# Side-chain changes in a minibinder against an MXAN-0049 immunity domain protein

The target is a bacterial protein containing an Immunity MXAN-0049 domain. Its site combines an exposed strand edge with loops rich in hydrophobic and acidic residues.

Target sequence: MDFERDFELFDGISRASDSSADAYFEMDEDFPDDIRTEDFIVELTSLLVVSERTRQTLDAIGMKNNEFLPVTILNHKGRKEKGPFHILHQVTLQDCIDFEKTVCERNAFDPDLLSSISQFVLDERRIDPEVSLFRPRYFPYAPMFREDLVEKIRSAGLTGIKFTDPSLFKY

Starting minibinder, 67 residues: MEFDLEGYEQLAIRIMPDPDDPDGNTRIVHIPAKRIEDGKKVRALHIYRVDKDGNILRREKLTIRER

Predicted complex (target, then binder):
Amino acid sequence: MDFERDFELFDGISRASDSSADAYFEMDEDFPDDIRTEDFIVELTSLLVVSERTRQTLDAIGMKNNEFLPVTILNHKGRKEKGPFHILHQVTLQDCIDFEKTVCERNAFDPDLLSSISQFVLDERRIDPEVSLFRPRYFPYAPMFREDLVEKIRSAGLTGIKFTDPSLFKY
Amino acid sequence: MEFDLEGYEQLAIRIMPDPDDPDGNTRIVHIPAKRIEDGKKVRALHIYRVDKDGNILRREKLTIRER
């Protein structure tokens, strides 16, 4: 029996050459004030949906192992938000968790995922130093931004995202 | 708690901590699902924020439509 993964945006697999499909992000119909004009649209997903201004800024910085995948945003009324918008998609998960120091539990149904984290510790020797934004293997829901990238995002005045130090992160 | 998948066939369910709630009172639920429309595959990720009692606080959907 094959396990099917019909949604692969957390698997680290490149999608830049995939032209066979169109992506739509639909906002909650019951929350009419969810029309977003911010530069990062980080709602209920672990996905990073970005404005064109953000895409241009990050593209100029150079985002190794990150891809911009077109997405259409539909507001709570089913109308297309003025774009363009992109999913900032991380390619190649980084196996960067220090399991000797991290206090966590494995998911009972998927041992490749963590179900809880009470102390989150990264092993920076395992991180590609040229990649400033990645998703950790075993916990791909938390995109990891290198501090210098965070400072560039803040200096550019880009809105819509909050950053948490990994040492303060708990699940 | 049951989720209305709008006629999509559920493929999996993932319940994850809510990164915006460090106190652990809410969870994020991802339900990848599929259906066929006019002979073409449509994939959706149904996304919910739920409280500790299972009430849906917010819902979103990412849909991928085969051309």

In the starting design, the binder's fourth strand pairs through backbone hydrogen bonds with target Asp22, Tyr24, Glu26 and Asp28, while its other strands meet the neighbouring loops. None of these binders was made or assayed, so all structures and binding effects are predictions.

Each trial modifies the reference, the best design so far, and its changes are carried forward only where stated. Target residues are identified as such; all others belong to the binder.

## Trial 1: R14V and D18L

Binding after R14V and D18L is predicted to be stronger, and this variant becomes the reference. On the first strand, Arg14 only grazes target Tyr141, whereas Val14 packs against it, a natural partner for an aromatic ring. Loop residue Leu18 brushes target Leu44, where Asp18 had no stable partner. Nearby, Met16 reaches target Phe139 and Asp20 forms a salt bridge with target Lys162. Neither change can be credited alone.

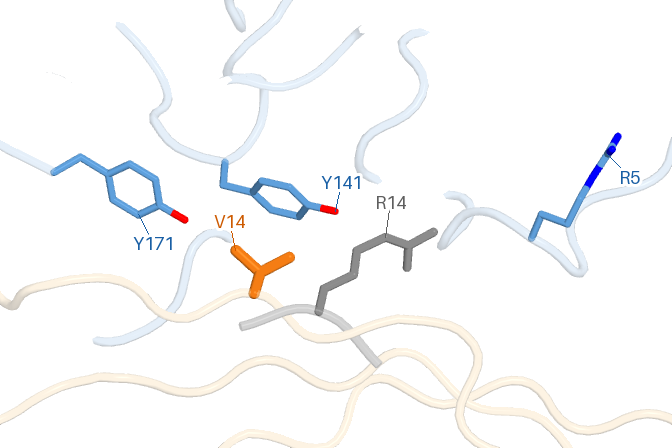
R14V beside target Tyr141 and Tyr171, with the old side chain gray, the new one orange and target residues blue. These views use one predicted model apiece and draw its polar contacts as dashes; the text follows the consensus of the predictions, so the two can differ.

## Trial 2: L11K, R49N, R59N and R65L

The L11K, R49N, R59N and R65L variant is expected to bind far less tightly than the reference. It cannot be placed reliably on the target, so only the old contacts are available. Leu11 lies against target Glu4, Arg49 grazes target Leu44, and Arg59 and Arg65 pair with the backbone of target Asp28 and Asp22. Asparagine favors strands less than arginine does and may loosen that pairing.

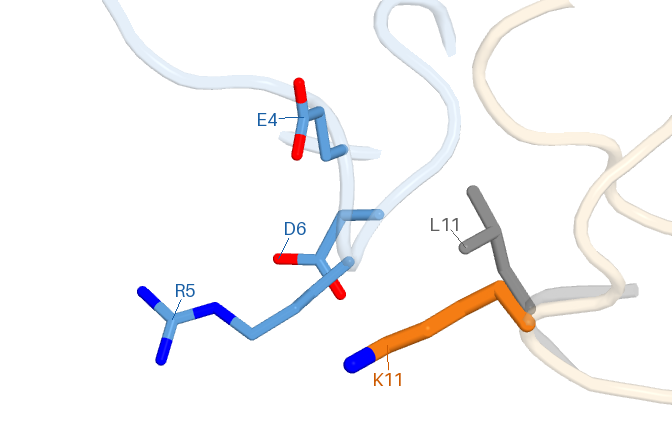
L11K overlaid on the reference pose, near target Glu4, Arg5 and Asp6.

## Trial 3: R59F and L62R

R59F and L62R together appear to impair predicted binding severely, leaving the complex uncertain. Both lie on the fourth strand, where Arg59 hydrogen-bonds through its backbone to target Asp28 and Leu62 sits among target Phe7, Phe25, Leu47 and Ile87. Burying a charge in that hydrophobic patch is a likely cost, although R59F may contribute.

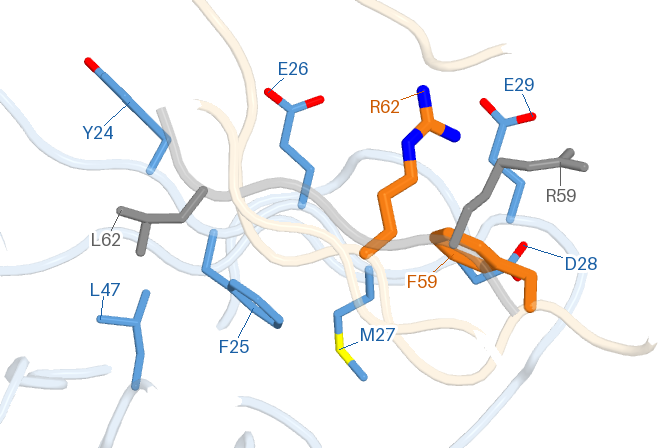
L62R and R59F overlaid on the reference pose, with target Phe25, Asp28 and Leu47.

## Trial 4: Y8F, I47V, T63D and I64E

With Y8F, I47V, T63D and I64E introduced, computed affinity falls sharply and no dependable pose emerges. In the reference, Tyr8 has no lasting contact, Ile47 touches target Thr45, Thr63 pairs with target Tyr24, and Ile64 rests on target Phe7, Glu8 and Leu9. Adding carboxylates to the pairing strand plausibly sacrifices packing and repels an already acidic surface.

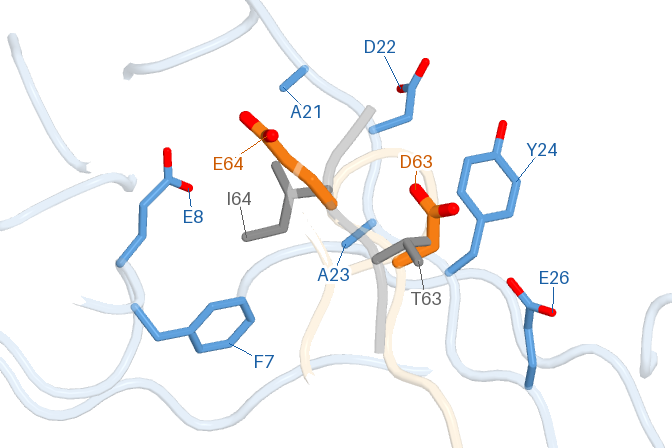
I64E and T63D overlaid on the reference pose, with target Phe7, Glu8, Tyr24 and Glu26.

## Trial 5: P17A and R59V

In summary, P17A with R59V is a large predicted setback, with no well-defined complex. Pro17 ordinarily contacts target Tyr171, and the Arg59 backbone bonds to target Asp28. Valine could in principle keep those bonds, so the loss may involve removing a positive charge near the target's acidic strand edge. The two effects are not separated.

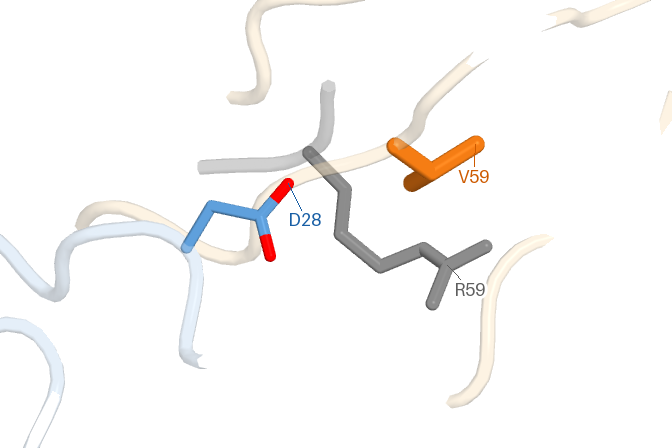
R59V overlaid on the reference pose, beside target Asp28.

## Trial 6: P32L, L45S, I47M and L62Y

The combination of P32L, L45S, I47M and L62Y probably impairs binding greatly, according to the prediction, and its placement is unresolved. In the reference, Pro32, Leu45 and Leu62 all touch target Phe7, Leu45 also meets target Phe10, and Ile47 meets target Thr45. Serine would withdraw hydrophobic surface from this cluster, while tyrosine may crowd it.

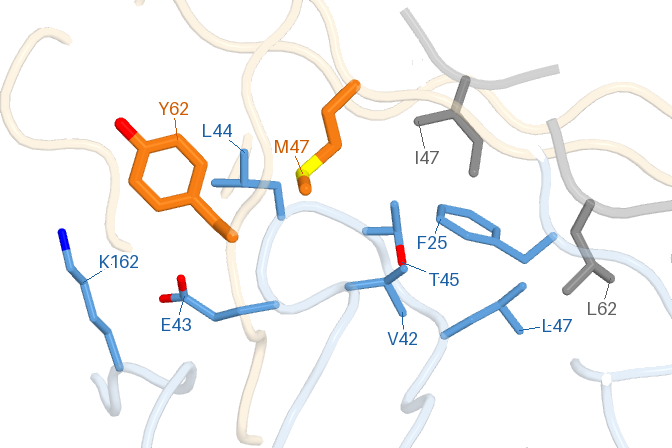
L62Y and I47M overlaid on the reference pose, with target Phe25, Leu44, Thr45 and Leu47.

## Trial 7: P19N

Binding after P19N is predicted to be much weaker. Loop residue Pro19 makes only a glancing contact with target Thr164, and Asn19 an equally faint one with target Phe169. However, Asp20 loses its salt bridge to target Lys162, Met16 leaves target Phe139, and His30 leaves target Ser46. Proline's rigid ring may therefore serve mainly to position its neighbours.

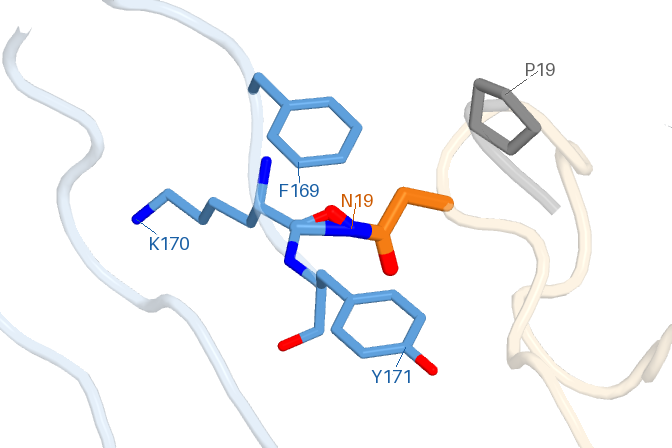
P19N, with the old binder overlaid on the new pose, near target Phe169, Lys170 and Tyr171.

## Trial 8: P19I and L45G

The P19I and L45G variant should, by prediction, bind far less tightly than the reference. It lacks a trustworthy pose, and either change could be responsible. The loop near target Thr164 again loses its proline, while glycine removes the side chain covering target Phe7 and Phe10 and may destabilize the third strand.

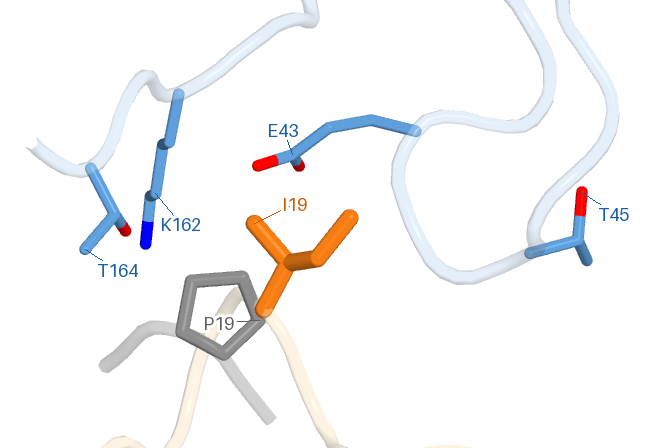
P19I overlaid on the reference pose, near target Lys162 and Thr164.

## Trial 9: K61F and I64W

K61F and I64W appear to weaken modelled binding greatly, and the binder finds no convincing position. Lys61 normally pairs with the backbone of target Glu26, and Ile64 fits against target Phe7, Glu8 and Leu9. Tryptophan may be too bulky for that space despite being hydrophobic, although the phenylalanine could share the blame.

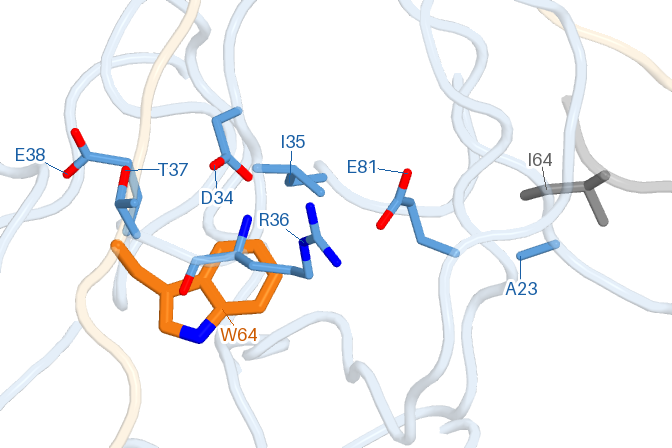
I64W overlaid on the reference pose, with target Ala23, Ile35 and Arg36.

## Trial 10: P17I, I28V, I47Y and R59M

With P17I, I28V, I47Y and R59M introduced, predicted affinity drops steeply and the binding geometry becomes uncertain. The original residues contact target Tyr171, Leu44, Thr45 and Asp28, respectively. Shortening one isoleucine and enlarging the other may spoil the fit around target Leu44 and Thr45, and the charge of Arg59 is again removed.

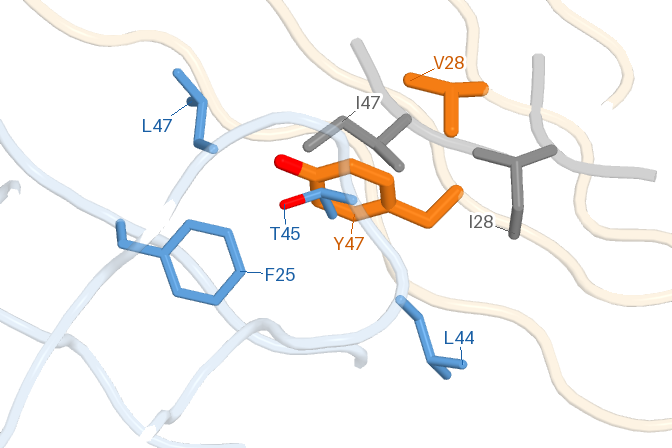
I47Y and I28V overlaid on the reference pose, with target Leu44 and Thr45.

## Trial 11: Q10P, P17Q, R43Y and L57T

Taken together, Q10P, P17Q, R43Y and L57T are a predicted improvement, and all enter the reference. Unlike Gln10, loop residue Pro10 packs against target Phe109. Nearby Ile13 joins it there and gains a backbone hydrogen bond to target Asn107, while Val14 reaches target Phe139.

On the third strand, Arg43 touched target Phe3 and formed a salt bridge with target Glu8; Tyr43 instead lies against target Phe7 and Glu8. Gln17 gives up the contact with target Tyr171, and Thr57 a faint one with target Asp28. New packing on aromatic rings plausibly outweighs these losses, but no single change is isolated.

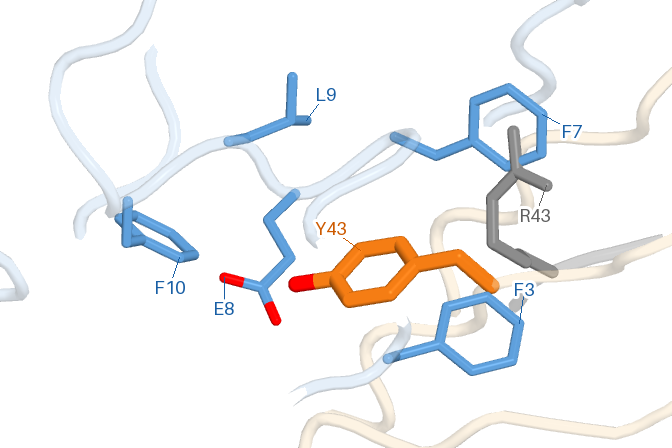
R43Y among target Phe3, Phe7, Glu8 and Phe10.

## Trial 12: H30V and E60S

H30V with E60S probably impairs binding, as modelled. On the second strand, His30 rests against target Tyr141, whereas the shorter Val30 only skims it and target Ser46. On the fourth, Ser60 keeps the contact that Glu60 makes with target Phe25. Looser packing at position 30 is one possible cause, but an effect of the serine cannot be excluded.

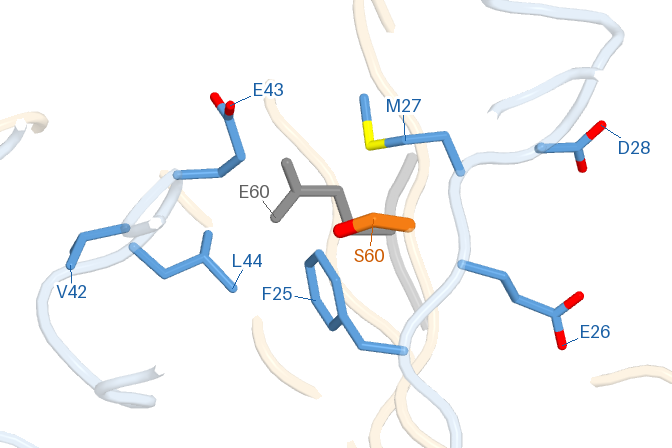
E60S near target Phe25, Glu43 and Leu44.

## Trial 13: E60A

Binding after E60A is computed to be weaker. Alanine still touches target Phe25, so the local contacts do not explain the result. Elsewhere, Ile15 loses its backbone pairing with target Ser115, His30 leaves target Tyr141 and Leu62 leaves target Leu9, although Thr63 gains a hydrogen bond to target Glu26. This particular variant may sit differently on the site.

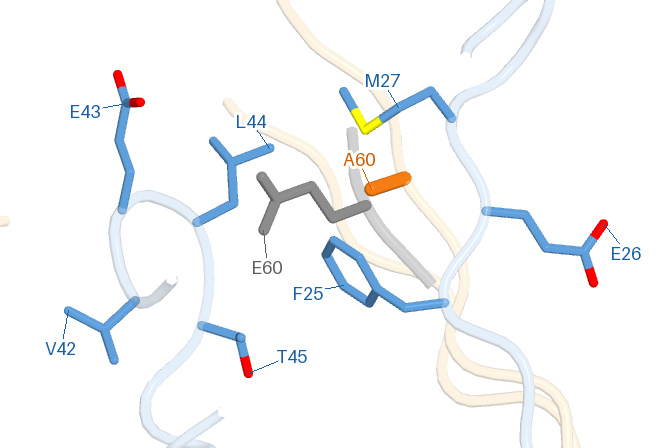
E60A with target Phe25, Met27, Glu43 and Leu44.

## Trial 14: K41M and T57Y

The K41M and T57Y variant is expected to bind much less tightly than the reference, and no reliable complex results. Thr57 has no persistent partner, but Lys41, on the third strand, lies across target Phe3 and Phe7 and forms salt bridges with target Glu4 and Asp6. Methionine offers similar reach without the charge, making the lost salt bridges the likelier explanation.

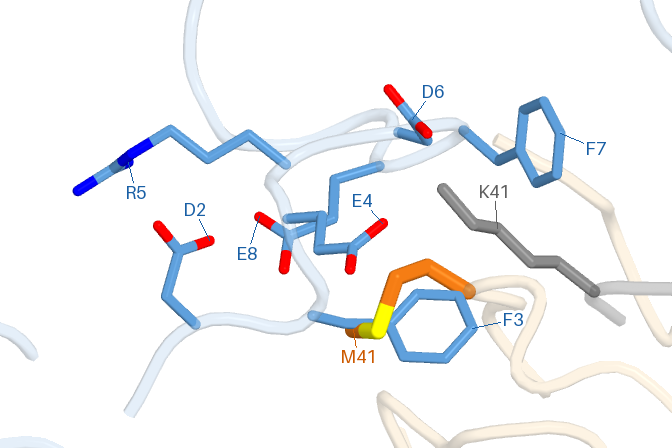
K41M overlaid on the reference pose, with target Phe3, Glu4, Asp6 and Phe7.

## Trial 15: K61N

K61N appears to have essentially no effect on predicted binding, and the reference keeps its lysine. Asn61 preserves the backbone pairing with target Glu26. Elsewhere, Glu60 gains a hydrogen bond to the backbone of target Leu44, while Glu9 approaches the like-charged target Glu4. Position 61 seems to contribute chiefly through its main chain.

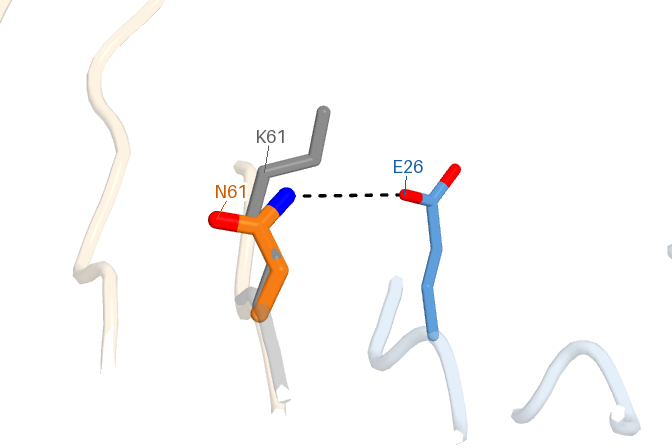
K61N beside target Glu26.

## Trial 16: V14N and P19T

With V14N and P19T introduced, modelled affinity falls a long way and the pose is indeterminate. Val14 normally nestles among target Leu113, Phe139 and Tyr141, a setting that should suit a polar amide poorly. Pro19 contacts target Thr164, and since replacing it alone was costly in trial 7, either change may account for the loss.

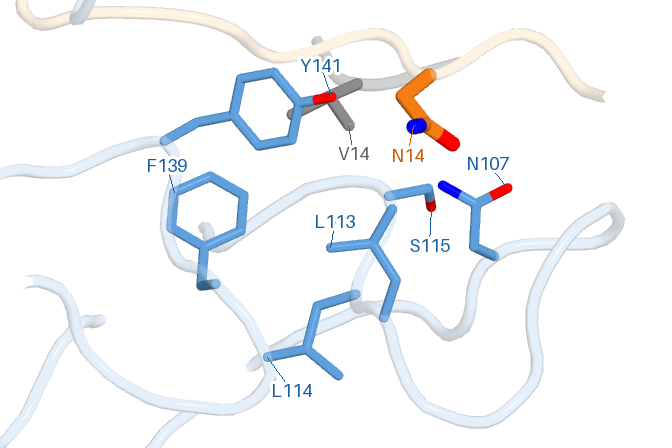
V14N overlaid on the reference pose, with target Leu113, Phe139 and Tyr141.

## Trial 17: V14R and E60P

Overall, V14R with E60P is a major predicted setback, yielding no credible arrangement on the target. Arginine returns a long, charged side chain to the hydrophobic patch around target Tyr141. Proline replaces Glu60 beside target Phe25, where its constrained backbone could distort the pairing strand. Both explanations remain possible.

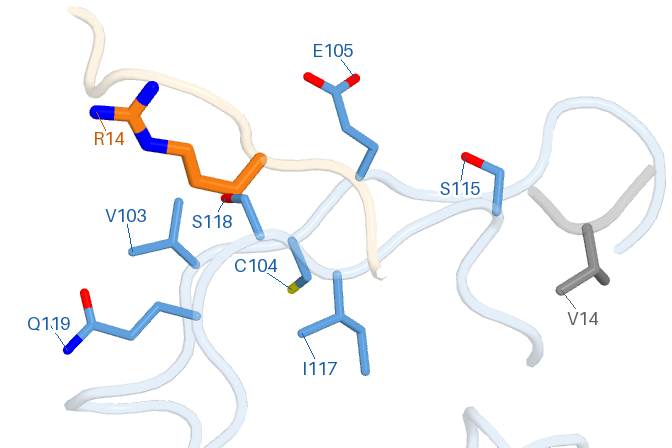
V14R overlaid on the reference pose, with target Glu105, Ser115 and Ile117.

## Trial 18: L18D

L18D probably improves binding, on the prediction, and the variant becomes the reference. Neither leucine nor aspartate holds a contact with the target here, but Pro19 gains a backbone hydrogen bond to target Lys162, while Leu62 loses contact with target Leu9. Aspartate may favor a useful loop shape or complement the target lysine's charge. Because it restores the starting residue, the result suggests that R14V drove the gain in trial 1, although the surrounding sequence now differs.

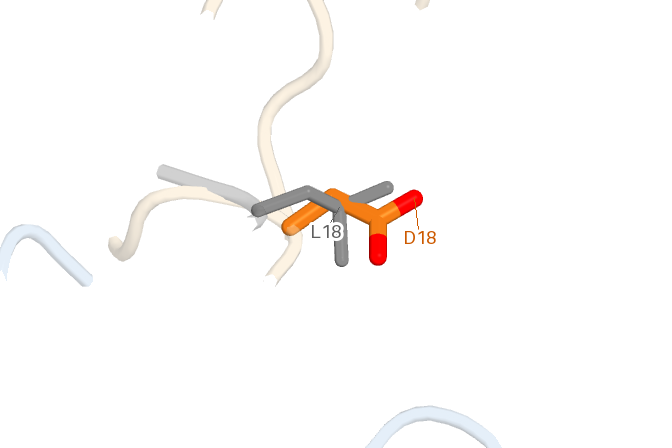
L18D, with no target residue close enough to be drawn.

## Trial 19: P22Q and E60A

Binding after P22Q and E60A is predicted to be about the same, so the reference stands. Loop position 22 has no stable contact in either form. Ala60 keeps target Phe25 and adds target Met27, but loses glutamate's packing and hydrogen bond with target Leu44. Relief of repulsion from target Glu43 may offset that loss. The difference from trial 13 could reflect Gln22 or Asp18.

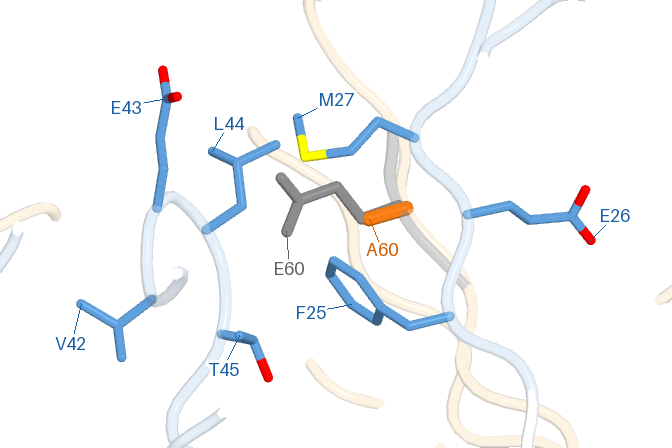
E60A near target Phe25, Met27, Glu43 and Leu44.

## The resulting design and the preferences of the site

The best design comes from trial 18 and is predicted to bind far better than the start. It carries Q10P, R14V, P17Q, R43Y and L57T.

Final sequence: MEFDLEGYEPLAIVIMQDPDDPDGNTRIVHIPAKRIEDGKKVYALHIYRVDKDGNITRREKLTIRER

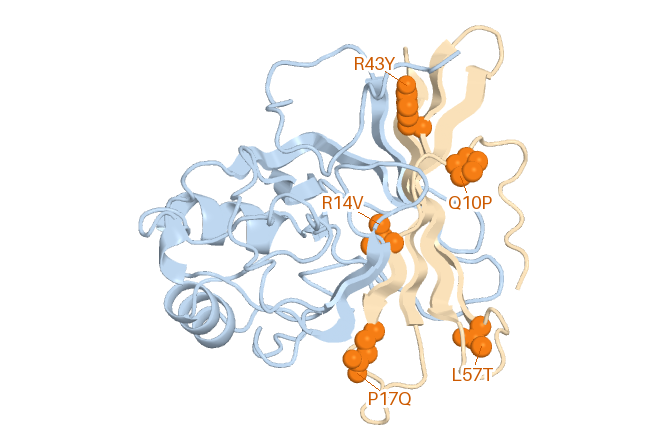
The final complex, with the target pale blue, the binder pale orange and side chains that differ from the start as orange spheres.

The predictions favor an intact fourth strand, with positions 59, 61, 63 and 65 pairing along the target's edge. Leu62 and Ile64 supply medium-sized aliphatic side chains against target Phe25 and Phe7, supported by Tyr43, Leu45 and Ile47 on the third strand. On the first strand, compact, hydrophobic Val14 suits target Leu113, Phe139 and Tyr141, while nearby Pro10 and Ile13 cover target Phe109.

Around this packing, the favored designs keep complementary charges: Lys41 near target Asp6, Arg58 near target Glu43 and Asp20 near target Lys162. They also keep Arg59, whose every replacement accompanies a large predicted loss, though always alongside other changes. Single changes support aspartate at 18 and proline at 19, and show that position 61 accepts asparagine. Shortening Glu60 brings no predicted gain.

The predictions argue most directly against replacing Pro19. With less certainty, because the changes come in groups, they also disfavor charged or bulky aromatic residues at 62 and 64, polar residues at 14, very small ones at 45, loss of the charge at 41, and proline within the pairing strand.